Antibody mutations against a DUF2533 protein

The site on this DUF2533 domain-containing protein from Bacillales posed a mixed chemical problem. Its helices and adjoining loop placed aromatic rings among glutamates, lysines and histidines, so a binder had to cover nonpolar surface while satisfying the polar groups nearby. All structures and binding effects described here were computed, and none was measured.

Target: MRILPTVYKAKSEIARLEKYVFLAESYGEQTLEKQIIKHYAYIGSISKTVAHLNEKRANEGLAPIELSYAKEVIQSKPADALHRMVRTRYRQKMRHLQY

Starting antibody Fv: VH: EVKLEESGGGLVQPGGSMKLSCAASGFNVEYNRIDWVRQSPEKGLEWVAEIRNKYSGFAIHYAESVKGRFTVSRDDSKSSVYLQMNSLRAEDTGIYYCSGGSSAYWGQGTLVTVSA VL: QVVLTQSPGIMSASPGEKVTITCSASSSVYSMYWFQQKPGTSPKLWIYSTSNLVSGVPARFRGSGSGTSYSLTISRMEAEDAATYYCQQHSYYPKTFGGGTKLEIK

Modelled complex:
């Protein structure tokens, strides 16, 4: 929204965003699922996230990820706080597009 | 899981040069802010330099005490960040750490000794 | 640059005592980070963004503060809490650390 919040609400949102940034920056990439979640947090588009990861995977000789699999990972039961945050954002986006 | 490992420290004379490496596993240096931090008995913990991630254009910042003498670089294919140290001085002596993931991860450190 | 002054420099506490370590900034910052370091080991991030405990940090730890005044509190001292604690700001370049507080067990 473009409406300027009250000072108290602005401080609360800054604190929430600082926690989000920390969770994203400290998120590991040990598994493909974690890579999808972390890079989706940074990129904001599942299709662009998949394209980005597939470019890297091709350079490493790995099989490409299907877009449907990445969507499934994002929507699955959250394994952690960052996963929950990006899943919530994804679901809000998809509800908006449907209605 | 996430692991950072420094290497390349050792003994060097004043005015000399040395290059430190920070090898990362469990995350990608391309998408992580990496800091160099040093520690000595005299000065405690001292931030040295930062390289930001791809979304921030890999912007690099230096502590004033090292600006013009130290250079940060990266090699994404090796998941590594480097600290090139030139014109070394006695006050640069210390343990050098690399730190990532908003300081959630630290390497074990590598000792740099600058002594005549 | 923002200078961080920690107080006290050294302190001792008995098991079960409440411990408070302070970090004063020379000018206002947005948040404070705290590190724990034991001899022969790397610093460990302990508290991020003023009040958030890193996963695995005991619940007896608390961070608080704003502006120029920040603190780390241990509600009940335990032997394993003996370490040096550092505060750090990275609101402004150059990033700066406090001088450390060495906490010893009595």
């Amino acid at each position: 929204m473009r409406i300027l919040p009250t000072v108290y609400k602005a401080k609360s949102e800054i604190a929430r965003l600082e926690k989000y940034v920390f969770l994203a920056e400290s998120y590991g990439e040990q598994t493909l699922e974690k890579q999808i979640i972390k890079h989706y947090a940074y990129i904001g588009s599942i299709s662009k996230t998949v394209a980005h990861l597939n470019e890297k995977r091709a350079n490493e000789g790995l099989a490409p990820i299907e877009l449907s699999y990445a969507k499934e990972v994002i929507q699955s039961k959250p394994a952690d706080a960052l996963h929950r945050m990006v899943r919530t954002r994804y679901r809000q986006k998809m509800r908006h597009l449907q209605y | 899981e996430v692991k950072l490992e420094e290497s390349g420290g050792g003994l060097v004379q004043p005015g000399g040069s040395m290059k430190l490496s920070c090898a990362a596993s469990g995350f990608n240096v391309e998408y992580n802010r990496i800091d160099w931090v040093r520690q000595s008995p005299e000065k405690g913990l001292e931030w040295v330099a930062e390289i930001r991630n791809k979304y921030s254009g890999f912007a690099i910042h230096y502590a004033e005490s090292v600006k013009g003498r130290f250079t940060v670089s990266r090699d994404d294919s090796k998941s590594s960040v480097y600290l090139q140290m030139n014109s070394l001085r006695a006050e640069d002596t210390g343990i050098y750490y690399c730190s990532g993931g908003s300081s959630a991860y630290w390497g074990q450190g590598t000792l740099v000794t600058v002594s005549a | 640059q923002v200078v961080l002054t920690q107080s006290p420099g050294i302190m001792s506490a008995s098991p079960g005592e409440k411990v408070t370590i302070t970090c004063s900034a020379s000018s206002s910052v947005y948040s404070m980070y705290w590190f724990q370091q034991k001899p022969g080991t790397s610093p460990k991030l302990w508290i991020y963004s003023t009040s958030n405990l890193v996963s695995g940090v005991p619940a007896r730890f608390r961070g608080s503060g704003s502006g120029t005044s920040y603190s780390l509190t241990i509600s009940r001292m335990e032997a394993e809490d003996a370490a040096t604690y550092y505060c750090q700001q990275h609101s402004y370049y150059p990033k700066t650390f406090g001088g450390g507080t060495k906490l010893e067990i009595k």

Antibody residues are marked HC (heavy chain) or LC (light chain) and numbered sequentially along each chain; unmarked residues belong to the target. Each round was compared with the parent, the best design up to that point.

Round 1, LC Y48K/S49G, gave a far poorer predicted binder that could not be placed reliably. Framework LC Tyr48 had rested against Lys19 and Phe22, while LC Ser49 in CDR-L2 only grazed Glu18. Replacing the ring with a positive charge near Lys19 plausibly cost the most.

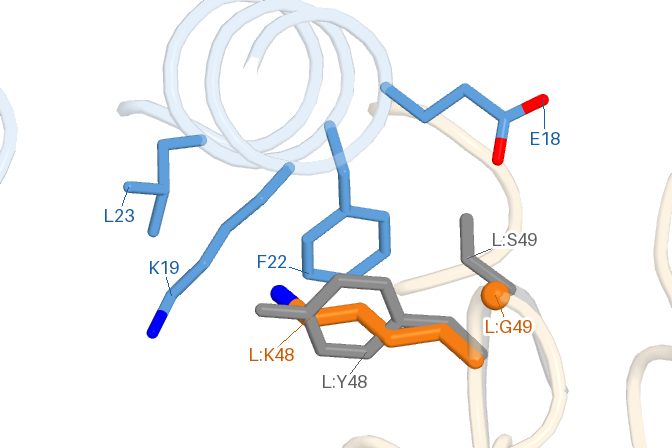
LC Y48K/S49G laid onto the parent's pose near Glu18, Lys19 and Phe22, with old side chains gray, new ones orange and target residues blue. Here and below, any dashes link polar atoms that lie close in one sampled model; the text goes by what most predictions agree on, which may be fewer bonds.

In round 2, HC Y31Q/N32Q in CDR-H1 weakened the modelled interaction. HC Gln31 kept the tyrosine's contact with His39 but lost its packing and hydrogen bond with His52. The longer amide of HC Gln32 failed to reproduce the asparagine's hydrogen bond to Lys38.

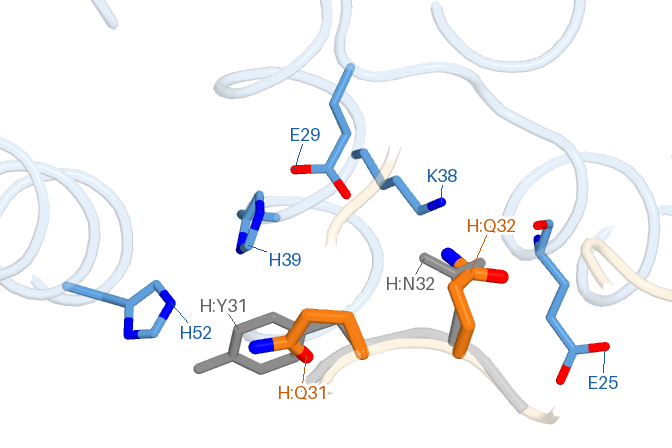
HC Y31Q/N32Q with Lys38, His39 and His52.

HC N28G/E30Y, in round 3, left predicted binding about the same. A backbone hydrogen bond from HC Asn28 to Glu29 and the salt bridge from HC Glu30 to Lys56 both disappeared, and the tyrosine found no steady partner. The contacts did not explain why these losses were tolerated.

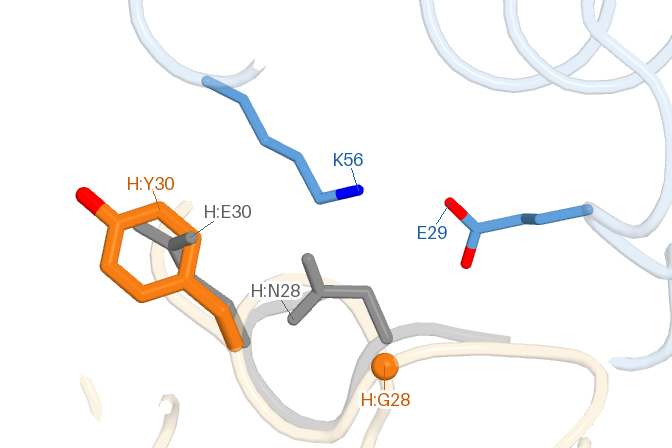
HC N28G/E30Y with Glu29 and Lys56.

Round 4, HC N28S/Y31M, was predicted to stabilize the complex and became the parent. HC Ser28 kept the backbone hydrogen bond to Glu29 and added another through its hydroxyl. The flexible HC Met31 lay against His39 and Tyr42, giving up His52, which now hydrogen-bonded to HC Glu30. Either mutation could have supplied the gain.

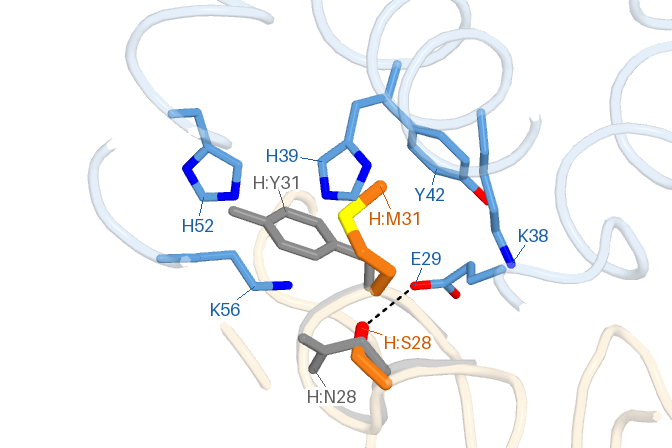
HC N28S/Y31M with Glu29, His39, Tyr42 and His52.

With HC E30Y/Y55F in round 5, the modelled interaction grew stronger, and both mutations were carried forward. HC Tyr30 traded the glutamate's bond to His52 for one to His39, and leaned against His52 and Lys56. In CDR-H2, HC Phe55 covered Tyr42 and Ile43 without needing a hydroxyl. HC Met31, HC Lys54 and LC Asn52 also gained packing. The tyrosine had made no steady contact in round 3, so its fit probably depended on its neighbors.

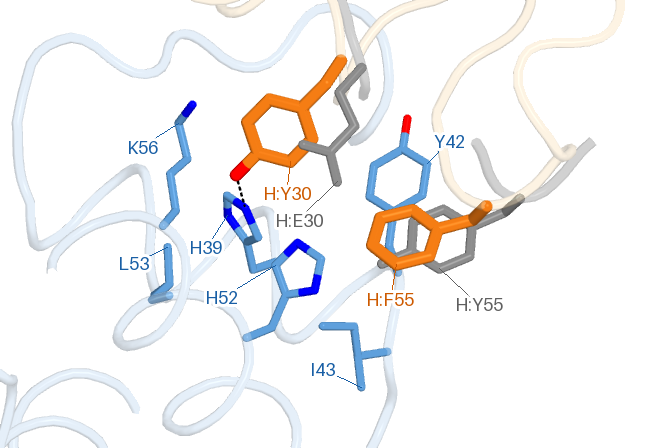
HC E30Y/Y55F with His39, Tyr42, Ile43, His52 and Lys56.

Round 6, HC M31Y/N32S, was predicted to destabilize the complex severely. The restored tyrosine met His39 and Tyr42, hydrogen-bonding to the latter, but lacked methionine's packing with Glu29 and Lys38. The shorter HC Ser32 lost asparagine's hydrogen bonds to those same residues. HC Ser28 and HC Tyr30 lost contacts too, suggesting a disturbance across CDR-H1.

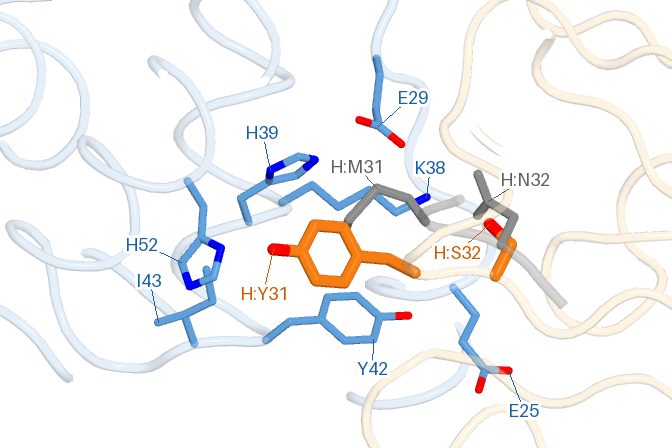
HC M31Y/N32S with Glu29, Lys38, His39 and Tyr42.

HC K54R/G101N made a much poorer predicted binder in round 7. HC Arg54 added a hydrogen bond to His52. In CDR-H3, where glycine had only brushed the target, HC Asn101 bonded to the backbone of Glu25 and Tyr27. However, HC Ala104 left Phe22 and HC Tyr105 left Ser26, so the new side chain may have displaced its own loop.

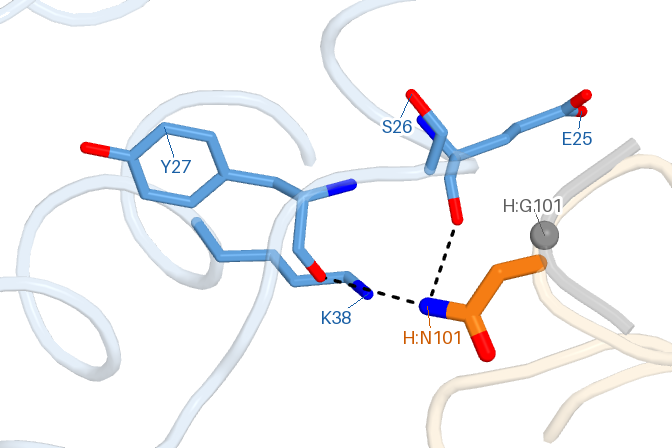
HC G101N with Glu25, Ser26 and Tyr27.

In round 8, HC Y30L/G101A sharply weakened the modelled interaction. Leucine kept none of the tyrosine's contacts with His39, His52 and Lys56. HC Ala101 pressed against Ser26, while HC Ser28 lost a hydrogen bond to Glu29 and LC Ser49 slipped off Glu18. Even a methyl group may have shifted the fit.

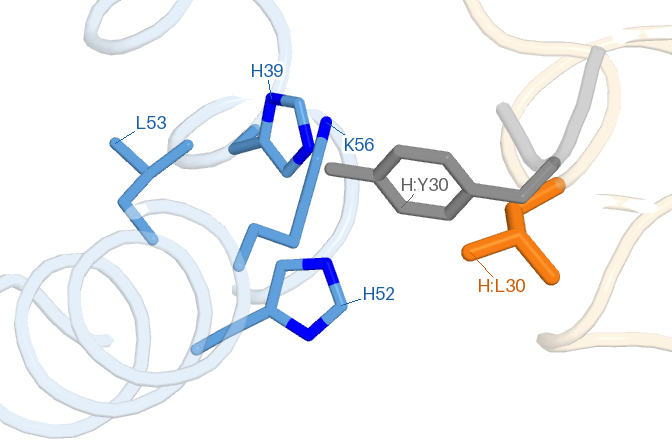
HC Y30L with His39, His52 and Lys56.

Round 9, HC Y30D/S102R, brought no clear change in predicted binding, and the parent stayed. HC Asp30 replaced the ring's contacts with a salt bridge to Lys56. HC Arg102 turned serine's hydrogen bond with Glu25 into a salt bridge and lay along Val21 and Phe22. Charge pairing may have offset the lost aromatic packing.

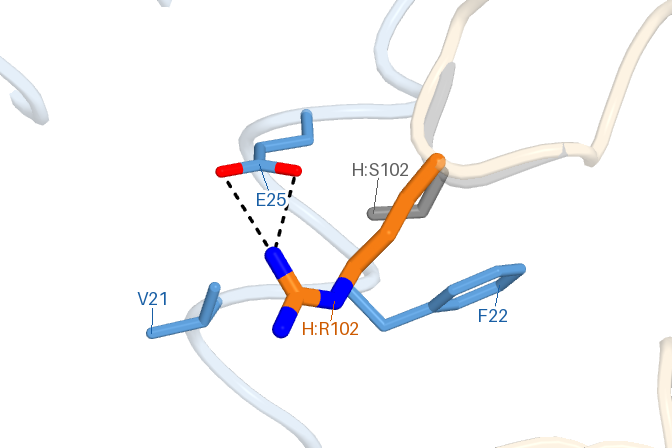
HC S102R with Val21, Phe22 and Glu25.

HC F27Y/A104T, in round 10, neither stabilized nor destabilized the predicted complex appreciably and was set aside. The hydroxyl let HC Tyr27 bond to the backbone of Glu25, which phenylalanine had only skimmed. HC Thr104 touched Ser26 in place of Phe22, in what looked like an even exchange.

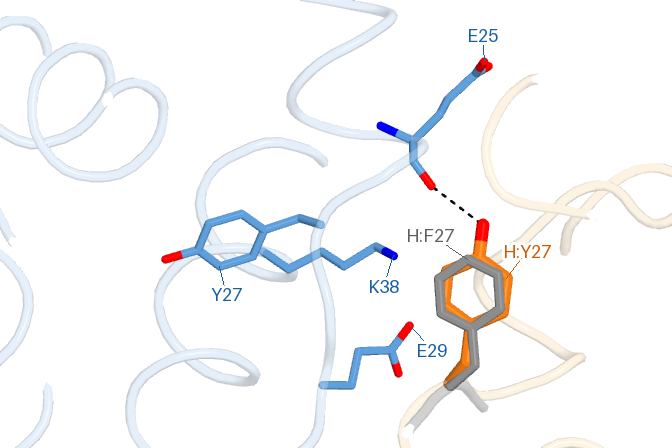
HC F27Y with Glu25, Tyr27, Glu29 and Lys38.

Round 11, HC Y30W/G101S, produced a poorer predicted binder. The larger HC Trp30 settled against Glu55 and Lys56, abandoning both histidines. HC Ser101 gained a hydrogen bond to the backbone of Glu25, but, as in round 7, a new bond at this position did not rescue the pair.

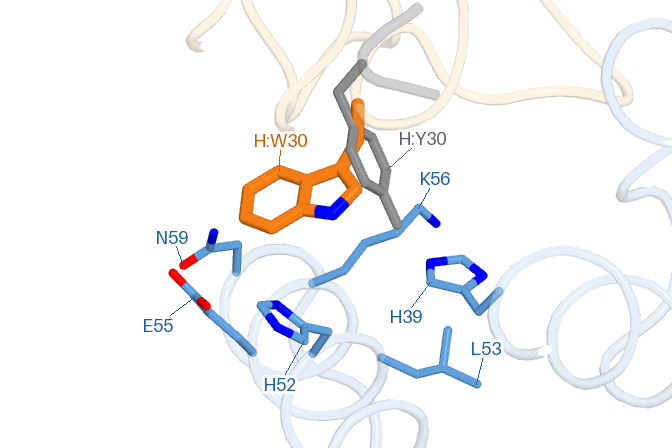
HC Y30W with His39, His52, Glu55 and Lys56.

The modelled interaction held roughly level under HC R33F/LC N52I in round 12, leaving the parent in place. HC Phe33 lost arginine's salt bridge to Glu25 and found no steady contact, though HC Ser102 gained packing there. LC Ile52 met Lys19 as the asparagine had. The salt bridge appeared dispensable, perhaps because water competes for such pairs.

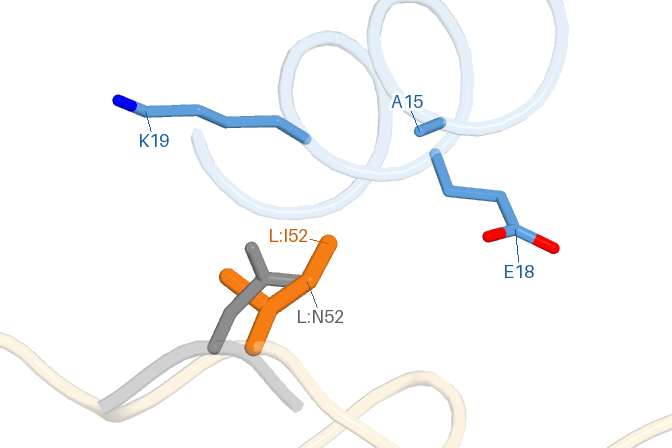
LC N52I with Ala15, Glu18 and Lys19.

In round 13, HC Y30E/R33G was likewise about equal to the parent in predicted binding and was not kept. HC Glu30 only grazed His52 and Lys56, and HC Gly33 gave up the Glu25 salt bridge. HC Phe27 and HC Ser102 gained packing with Glu29 and Glu25, respectively, while HC Ala104 left Phe22. These shifts did not readily explain the tolerance.

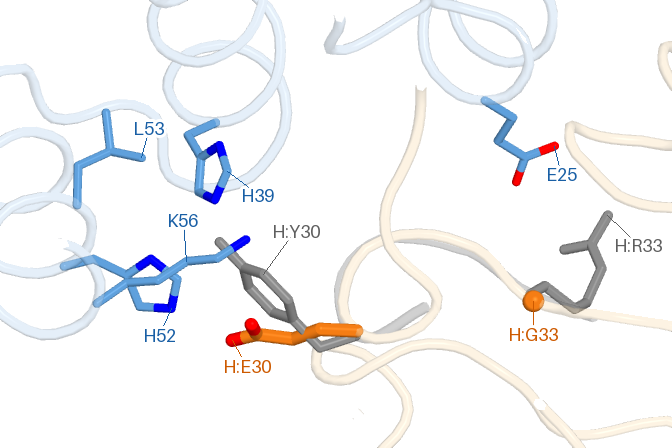
HC Y30E/R33G with Glu25, His52 and Lys56.

Round 14, HC G26L/Y105D, was predicted to destabilize the complex. HC Leu26 preserved the backbone-to-backbone hydrogen bond with Glu29 and added contact with Gln30. HC Asp105 lost both the tyrosine's packing against Ser26 and its bond to that residue's backbone. This was the likelier cause, as a short carboxylate is a poor substitute for a long hydrogen-bond donor.

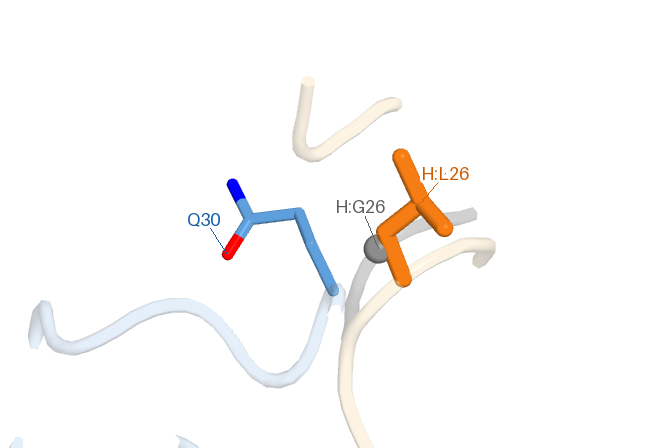
HC G26L with Gln30.

HC F55N/G101R weakened the modelled interaction drastically in round 15, leaving no trustworthy pose. Asparagine removed the ring that had covered Tyr42 and Ile43, and arginine put a bulky side chain where glycine had none. Either could have disrupted the fit.

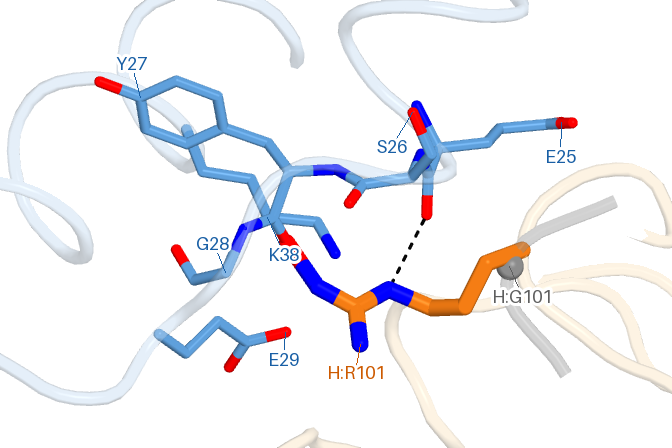
HC G101R with Glu25, Ser26 and Tyr27.

Round 16, HC Y30W/S102A, left predicted binding essentially unchanged and was not adopted. HC Trp30 again moved from the histidines to Glu55 and Lys56. HC Ala102 lost the hydrogen bond to Glu25 but nestled against it and Phe22. Tolerance of tryptophan here pointed to HC G101S as the liability in round 11.

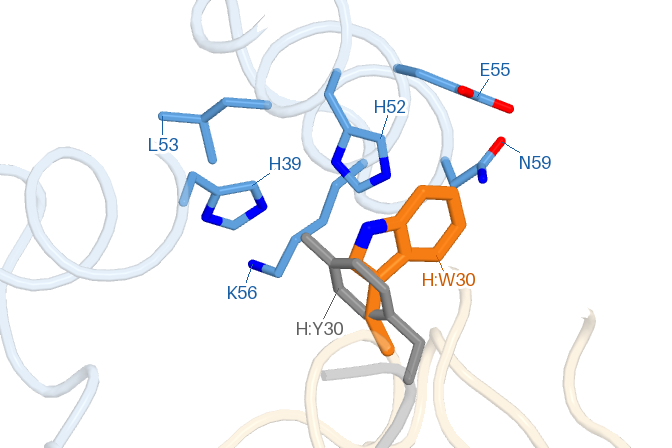
HC Y30W with His39, His52, Glu55 and Lys56.

In round 17, HC S102Y/LC S49G was neither a better nor a poorer predicted binder, and the parent remained. HC Tyr102 lay against Phe22 and Glu25 without serine's hydrogen bond. LC Gly49 largely released Glu18, which instead bonded to LC Ser31 and LC Tyr33. Although the parent differed, this supported LC Y48K as the main problem in round 1.

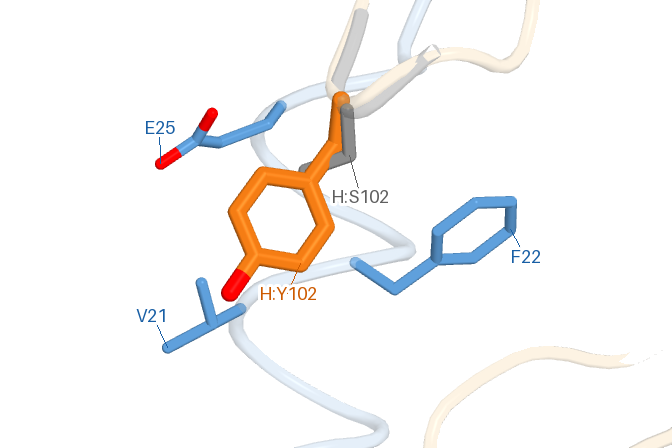
HC S102Y with Val21, Phe22 and Glu25.

The best design overall came from round 5 and carried HC N28S/E30Y/Y31M/Y55F. It was a far better predicted binder than the starting antibody, with a confidently modelled interface.

Final design: VH: EVKLEESGGGLVQPGGSMKLSCAASGFSVYMNRIDWVRQSPEKGLEWVAEIRNKFSGFAIHYAESVKGRFTVSRDDSKSSVYLQMNSLRAEDTGIYYCSGGSSAYWGQGTLVTVSA VL: QVVLTQSPGIMSASPGEKVTITCSASSSVYSMYWFQQKPGTSPKLWIYSTSNLVSGVPARFRGSGSGTSYSLTISRMEAEDAATYYCQQHSYYPKTFGGGTKLEIK

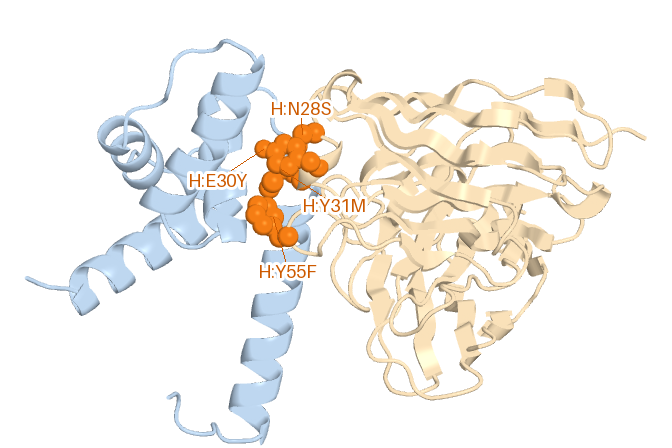
The final complex, with the target pale blue, the antibody pale orange and side chains that differ from the start as orange spheres.

Overall, the predictions favored a CDR-H1 that hydrogen-bonded to Glu29 and Lys38 through the HC Gly26 backbone, a small hydroxyl at HC Ser28 and the short amide of HC Asn32, with flexible HC Met31 lying across His39 and Tyr42. They also favored aromatic rings at HC Phe55 against Tyr42 and Ile43, LC Tyr48 against Lys19 and Phe22, and HC Tyr105 against Ser26. HC Tyr30 suited the His39, His52 and Lys56 patch, though acidic residues and tryptophan were tolerated in some pairs. HC positions 33 and 102 accepted varied side chains, and salt bridges to Glu25 offered no clear advantage.

The predictions argued against adding any side chain at HC Gly101, resizing HC Asn32, or replacing the rings at HC Phe55, HC Tyr105 and LC Tyr48 with polar or charged groups. Because every mutation was tested with a partner, these position-by-position preferences remained inferences.